The target is a bacterial protein of the polyketide cyclase/dehydrase family, from Pseudomonadota, and the sequence shown may be one domain of it.

Target sequence: MEDVNVSVVRELNAPVDAVWDVVSDFGNVSWAMPGAKVDVIGEGPGMIRRLHMPDGGSVEEVLETRDATARSFSYTIPGDMPMPVSNFRAWVQLEPVGGNGTRVSWNASAKALPGSSGAEGQAIFEGLYGQLIDSLEAHLATV

Starting binder, a nanobody: QVQLQESGGGLVQPGGSLRLSCAASGTISKISALGWYRQAPGKERELVASILNSFFIDYAESVEGRFTISRDNVKNTLYLQMNSLKPEDTAMYYCRDEKTGSWGQGTQVTVSS

The site spans a helical stretch from E120 to Q131, strand residues between M53 and V59, and loops that include M33 to A36 and D80 to P84. Numbering is sequential along each chain and follows no antibody scheme. All structures and effects come from computation, and none from experiment. Each design edits the parent sequence, the best binder so far.

Is binding to the target predicted to be enhanced by S32L?

Prediction: No, diminished. The binder's S32, in CDR1, only grazes target P82. With leucine, the complex cannot be modelled reliably, so crowding by the larger side chain is only a guess.

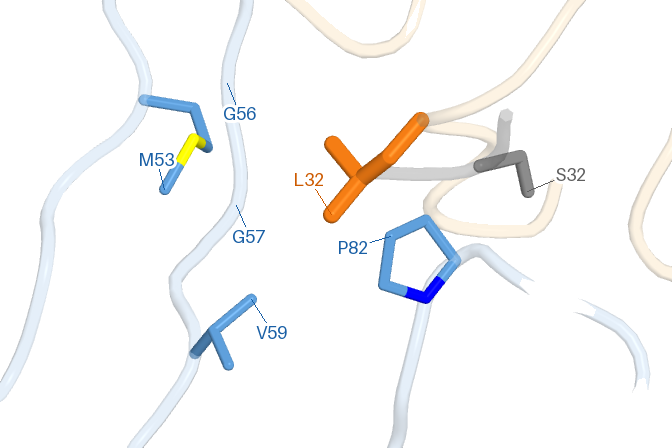
S32L near target M53 and P82, with the old side chain gray, the new one orange and target residues blue. Dashes in these pictures mark polar contacts in a single prediction; the description keeps to bonds found in a majority of the models.

Is I31Y expected to increase the binder's affinity for the target?

Prediction: No; a decrease is expected. In CDR1, I31 rests against target G57, S58, V59 and D80. Tyrosine brings a ring and a polar hydroxyl, but its placement is too uncertain to show which matters.

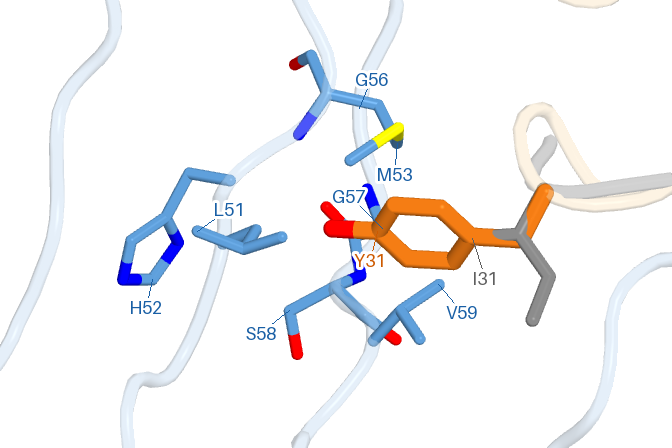
I31Y laid onto the parent's pose, near target G57, S58 and V59.

Would F56E be a step backward for this binder?

Prediction: Yes, binding worsens. The CDR2 residue F56 lies against target M33, L128 and L132, all hydrophobic. No dependable arrangement emerges with glutamate, whose charge would probably be costly to bury there.

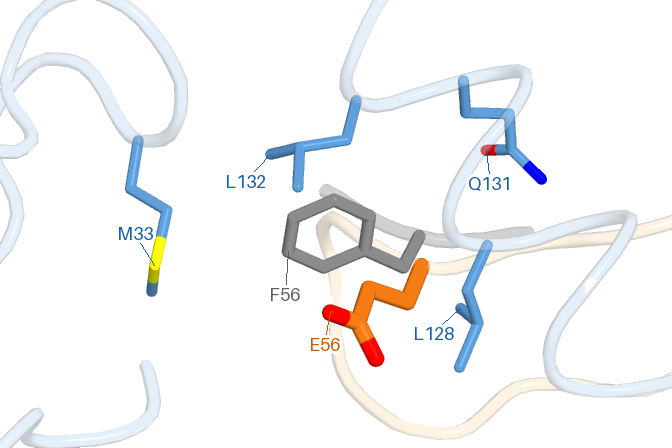
F56E laid onto the parent's pose, near target M33, L128 and L132.

Does F55I enhance predicted binding?

Prediction: No, it diminishes it. F55, also in CDR2, covers target M33, P34, A36 and P54. Isoleucine stays nonpolar yet leaves the docking uncertain, suggesting that these prolines suit a broad, flat ring.

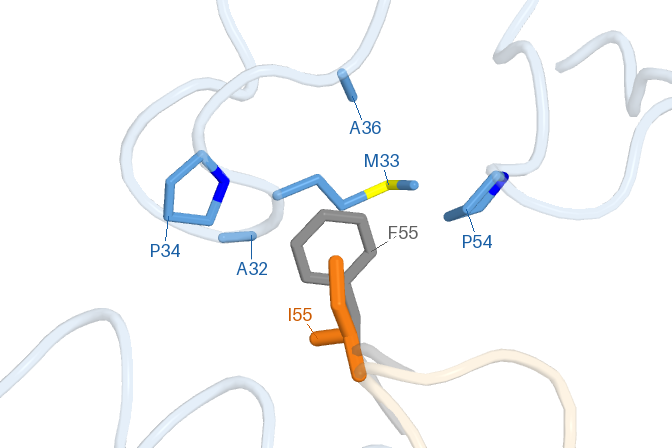
F55I beside target M33, P34, A36 and P54.

Is an increase in affinity expected from I31T?

Prediction: No; a decrease is expected. Threonine keeps isoleucine's branching but is smaller and more polar, and the variant finds no convincing fit. The target surface around V59 may need more nonpolar cover.

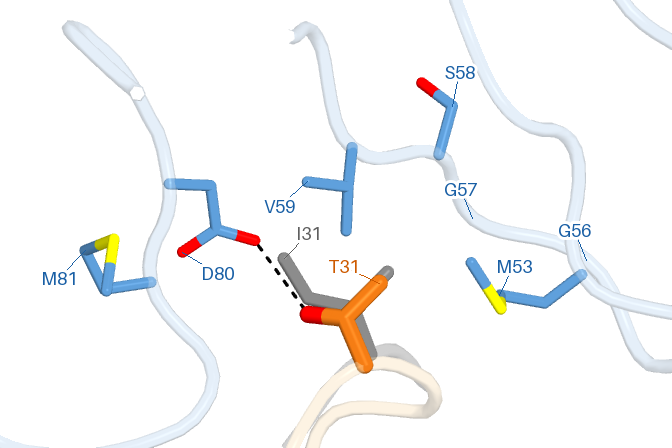
I31T beside target G57, S58, V59 and D80.

Would A33L set this binder back?

Prediction: No, it is a step forward. In CDR1, A33 makes a backbone-to-backbone hydrogen bond with target P82. Leucine keeps it and also reaches target I124. That hydrophobic contact plausibly outweighs two losses, the binder's L52 against P82 and its R96 hydrogen bond to S116. A33L joins the parent sequence.

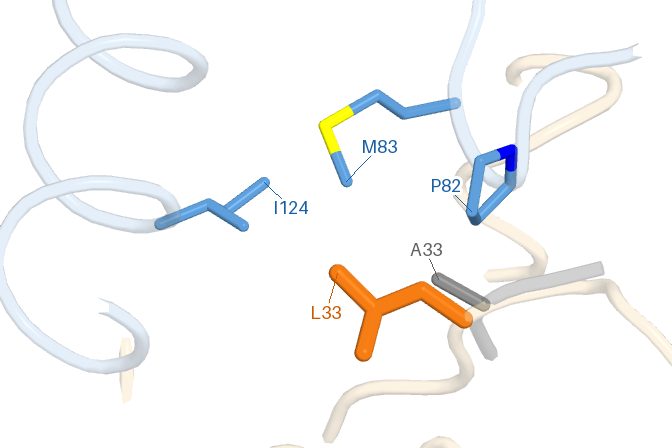
A33L with target P82, M83 and I124.

Is modelled binding enhanced by the K99L variant?

Prediction: No, greatly diminished. K99, in CDR3, forms a salt bridge with target D80, hydrogen bonds to the backbones of M81 and P82, and leans on P82. Leucine has no charged tip for D80, a likely reason that no trustworthy complex results.

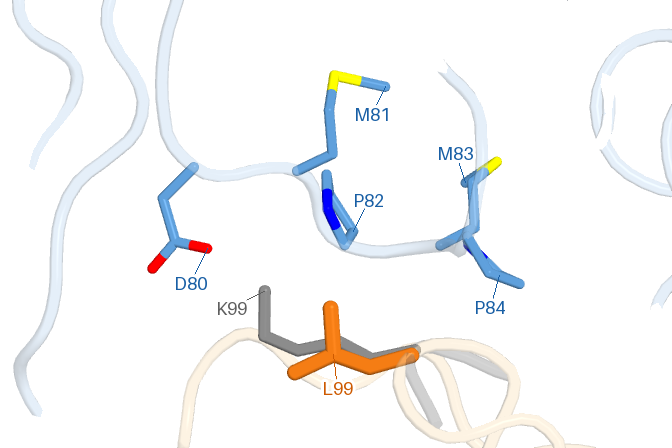
K99L laid onto the parent's pose, near target D80, M81 and P82.

Is K99P expected to raise affinity?

Prediction: No; a large decrease is expected. Proline removes both the charge and the backbone NH, and it restricts the loop's shape. The binding geometry is unresolved, so these effects cannot be separated.

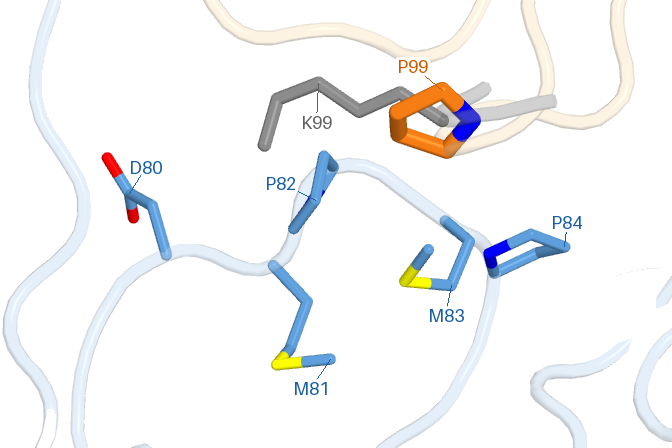
K99P beside the target loop from D80 to P84.

Would D58I be a step backward?

Prediction: No, binding improves. In CDR2, D58 touches only target G127, with no charged partner. Isoleucine contacts both G127 and L128, and this face of the helix seems to prefer a nonpolar neighbour. Elsewhere, the binder's L33 gains M83, L52 gains M53, and R96 recovers its bond to S116. D58I is carried forward.

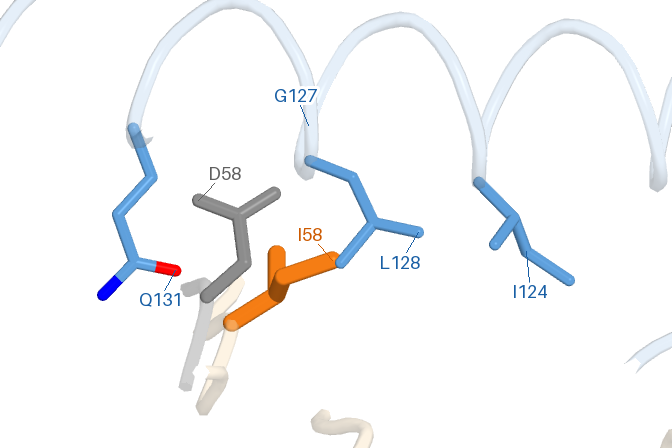
D58I against target I124, G127, L128 and Q131.

Is predicted binding enhanced by I31F?

Prediction: Yes, enhanced. Phenylalanine retains isoleucine's contacts with target G57, S58, V59 and D80 and adds M53, M81 and P82, spanning strand and loop. The binder's K30 shifts from G56 to D55, L47 meets A123, and L52 leaves M53. A large, wholly nonpolar ring appears to suit this spot. Tyrosine's hydroxyl may explain its poorer showing, although it was tried in an earlier parent. I31F is kept.

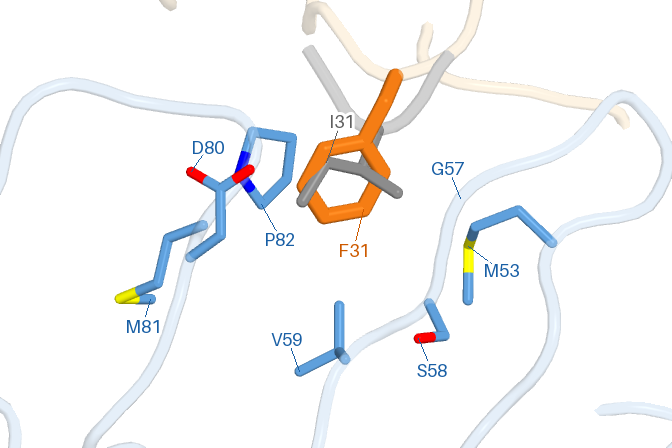
I31F among target M53, V59, D80, M81 and P82.

Is N53F expected to increase affinity?

Prediction: No; a large decrease is expected. The binder's N53, in CDR2, sits against target P54, whereas phenylalanine contacts target M53. The binder also loses the contacts of F31 with D80, L47 with I124 and F55 with P34, so the bulky ring may be displacing its neighbours.

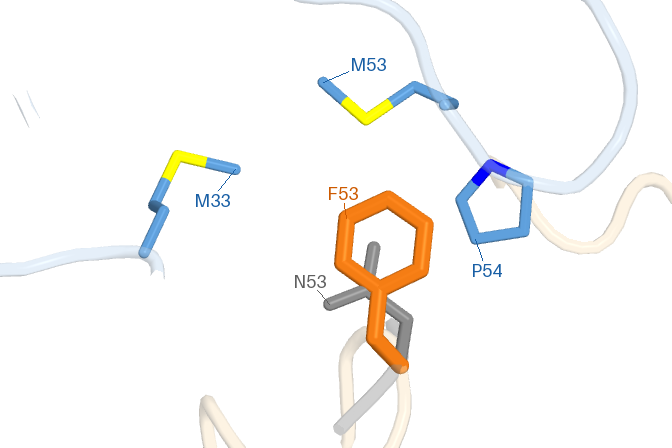
N53F near target M33, M53 and P54.

Would K30D be a step backward for this binder?

Prediction: No, more like standing still. Lysine and aspartate at this CDR1 position both touch target D55. Reversing the charge beside an acidic residue changes little, which suggests an exposed, undemanding contact. The parent keeps K30.

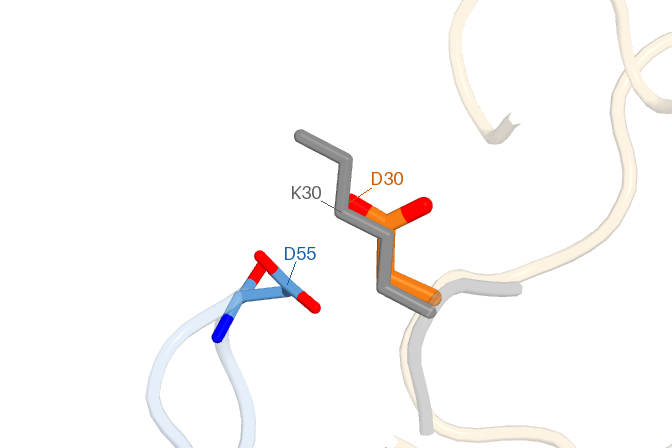
K30D next to target D55.

Does the F56Y variant enhance modelled binding?

Prediction: No, it sharply diminishes it. In the current parent, F56 nestles against target M33, M53 and L128. Tyrosine keeps L128 but exchanges the two methionines for M83. Together with F56E, this suggests a pocket that tolerates polar groups poorly, even one hydroxyl.

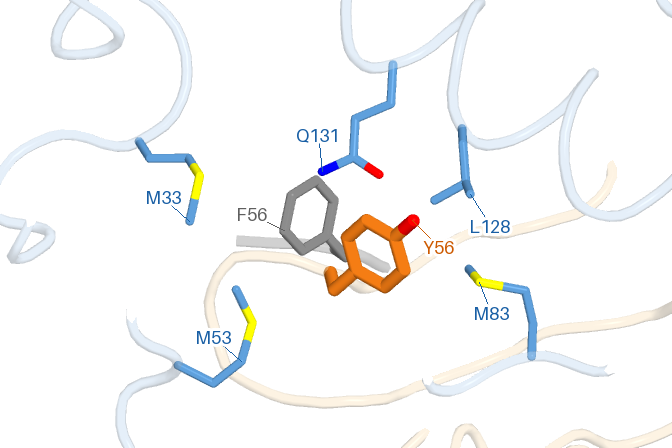
F56Y among target M33, M53, M83 and L128.

Is higher affinity expected with L52D?

Prediction: No; a large decrease is expected. L52, in CDR2, lies against target P82. With aspartate the binder has no well-defined position on the target, perhaps because a charge now faces a nonpolar surface.

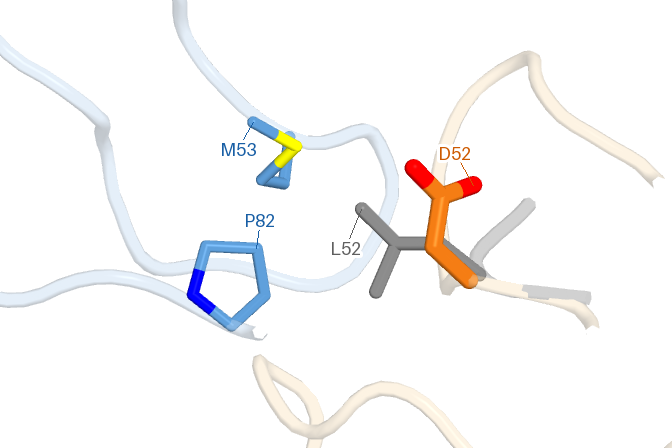
L52D near target M53 and P82.

Would E98I set the binder back?

Prediction: No, it is a step forward. In CDR3, E98 touches target I124 without forming a salt bridge. Isoleucine holds that contact and adds P84, probably a better match for two nonpolar residues. In the binder's framework, Y37 gains a hydrogen bond to E120, while L47 leaves A123 and I124. E98I enters the parent sequence.

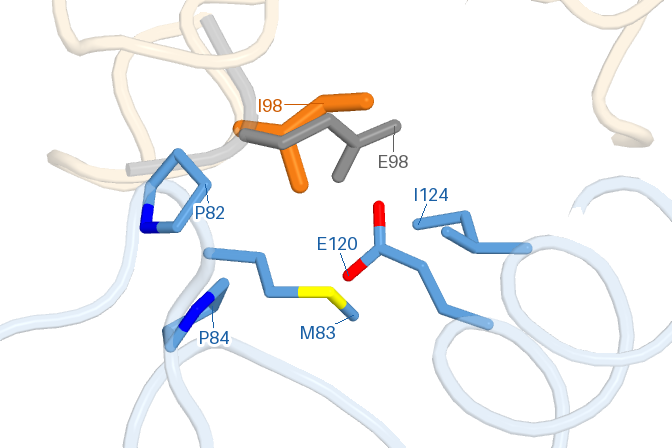
E98I with target P84, E120 and I124.

Is predicted binding enhanced by I58V?

Prediction: No, essentially unaltered. I58 now touches target I124, G127 and L128, and the shorter valine keeps the last two. The binder's Y37 no longer presses against E120, nor I98 against I124, at little apparent cost. Nonpolar character may count for more than exact length at 58. The parent retains isoleucine.

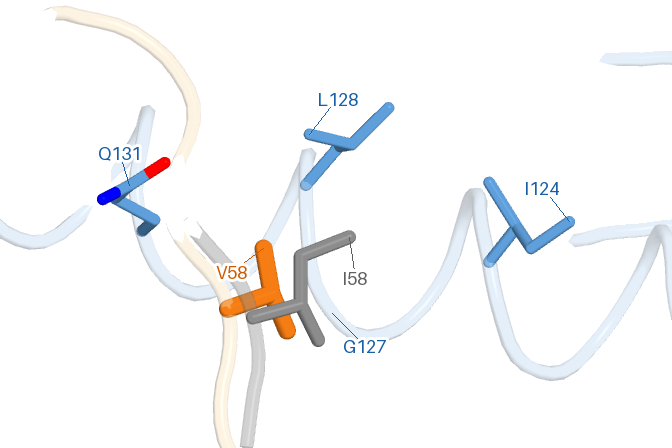
I58V against target I124, G127 and L128.

Is K99M expected to increase affinity?

Prediction: No; a decrease is expected. Methionine resembles lysine in length and contacts target P82 and M83, but forfeits the D80 salt bridge and the hydrogen bond to M81. The binder also loses F31's contact with D80, L33's backbone bond to P82 and Y37's packing against E120. All three replacements for K99 lack its charge and fare worse, pointing to the charged tip as important.

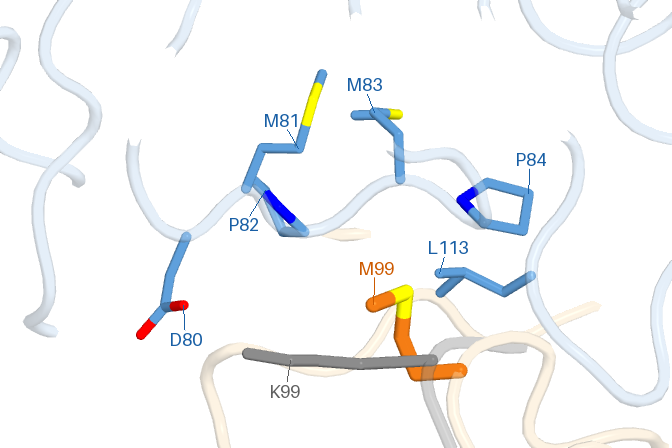
K99M beside target D80, M81, P82 and M83.

The best design combines I31F/A33L/D58I/E98I. It is predicted to bind far better than the starting nanobody, and its interface is modelled with confidence.

Final sequence: QVQLQESGGGLVQPGGSLRLSCAASGTISKFSLLGWYRQAPGKERELVASILNSFFIIYAESVEGRFTISRDNVKNTLYLQMNSLKPEDTAMYYCRDIKTGSWGQGTQVTVSS

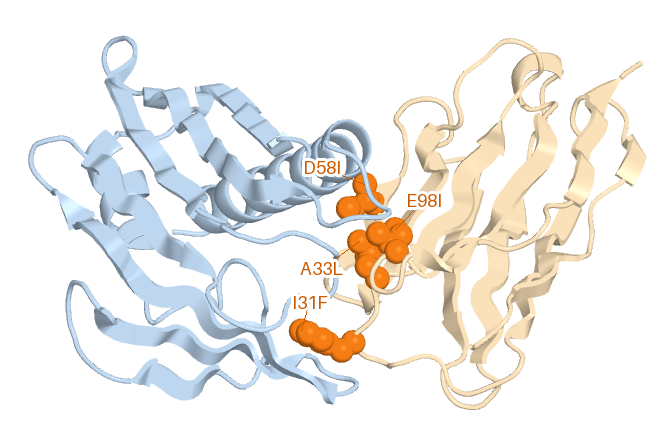
The final complex, with the target pale blue, the binder pale orange and the side chains changed from the start as orange spheres.

For this target, the predictions favor broad nonpolar cover with a few well-placed polar anchors. They favor phenylalanine at binder position 31, across target M53, V59 and the P82 loop; at 55, over P34 and P54; and at 56, against M33, M53 and L128. Aliphatic side chains suit the rest: leucine at 33 and 52 beside P82, isoleucine at 98 against P84 and I124, and isoleucine or valine at 58 along the helix.

The main polar anchor appears to be the binder's K99, paired with target D80 and the M81 backbone. R96 and Y37 engage target E120, and the I57 backbone bonds to Q131, though none of these three was edited. Position 30 accepts either charge. The predictions disfavor polar side chains at 31, 52 and 56, added bulk at 32 and 53, loss of the ring at 55, and loss of the lysine at 99.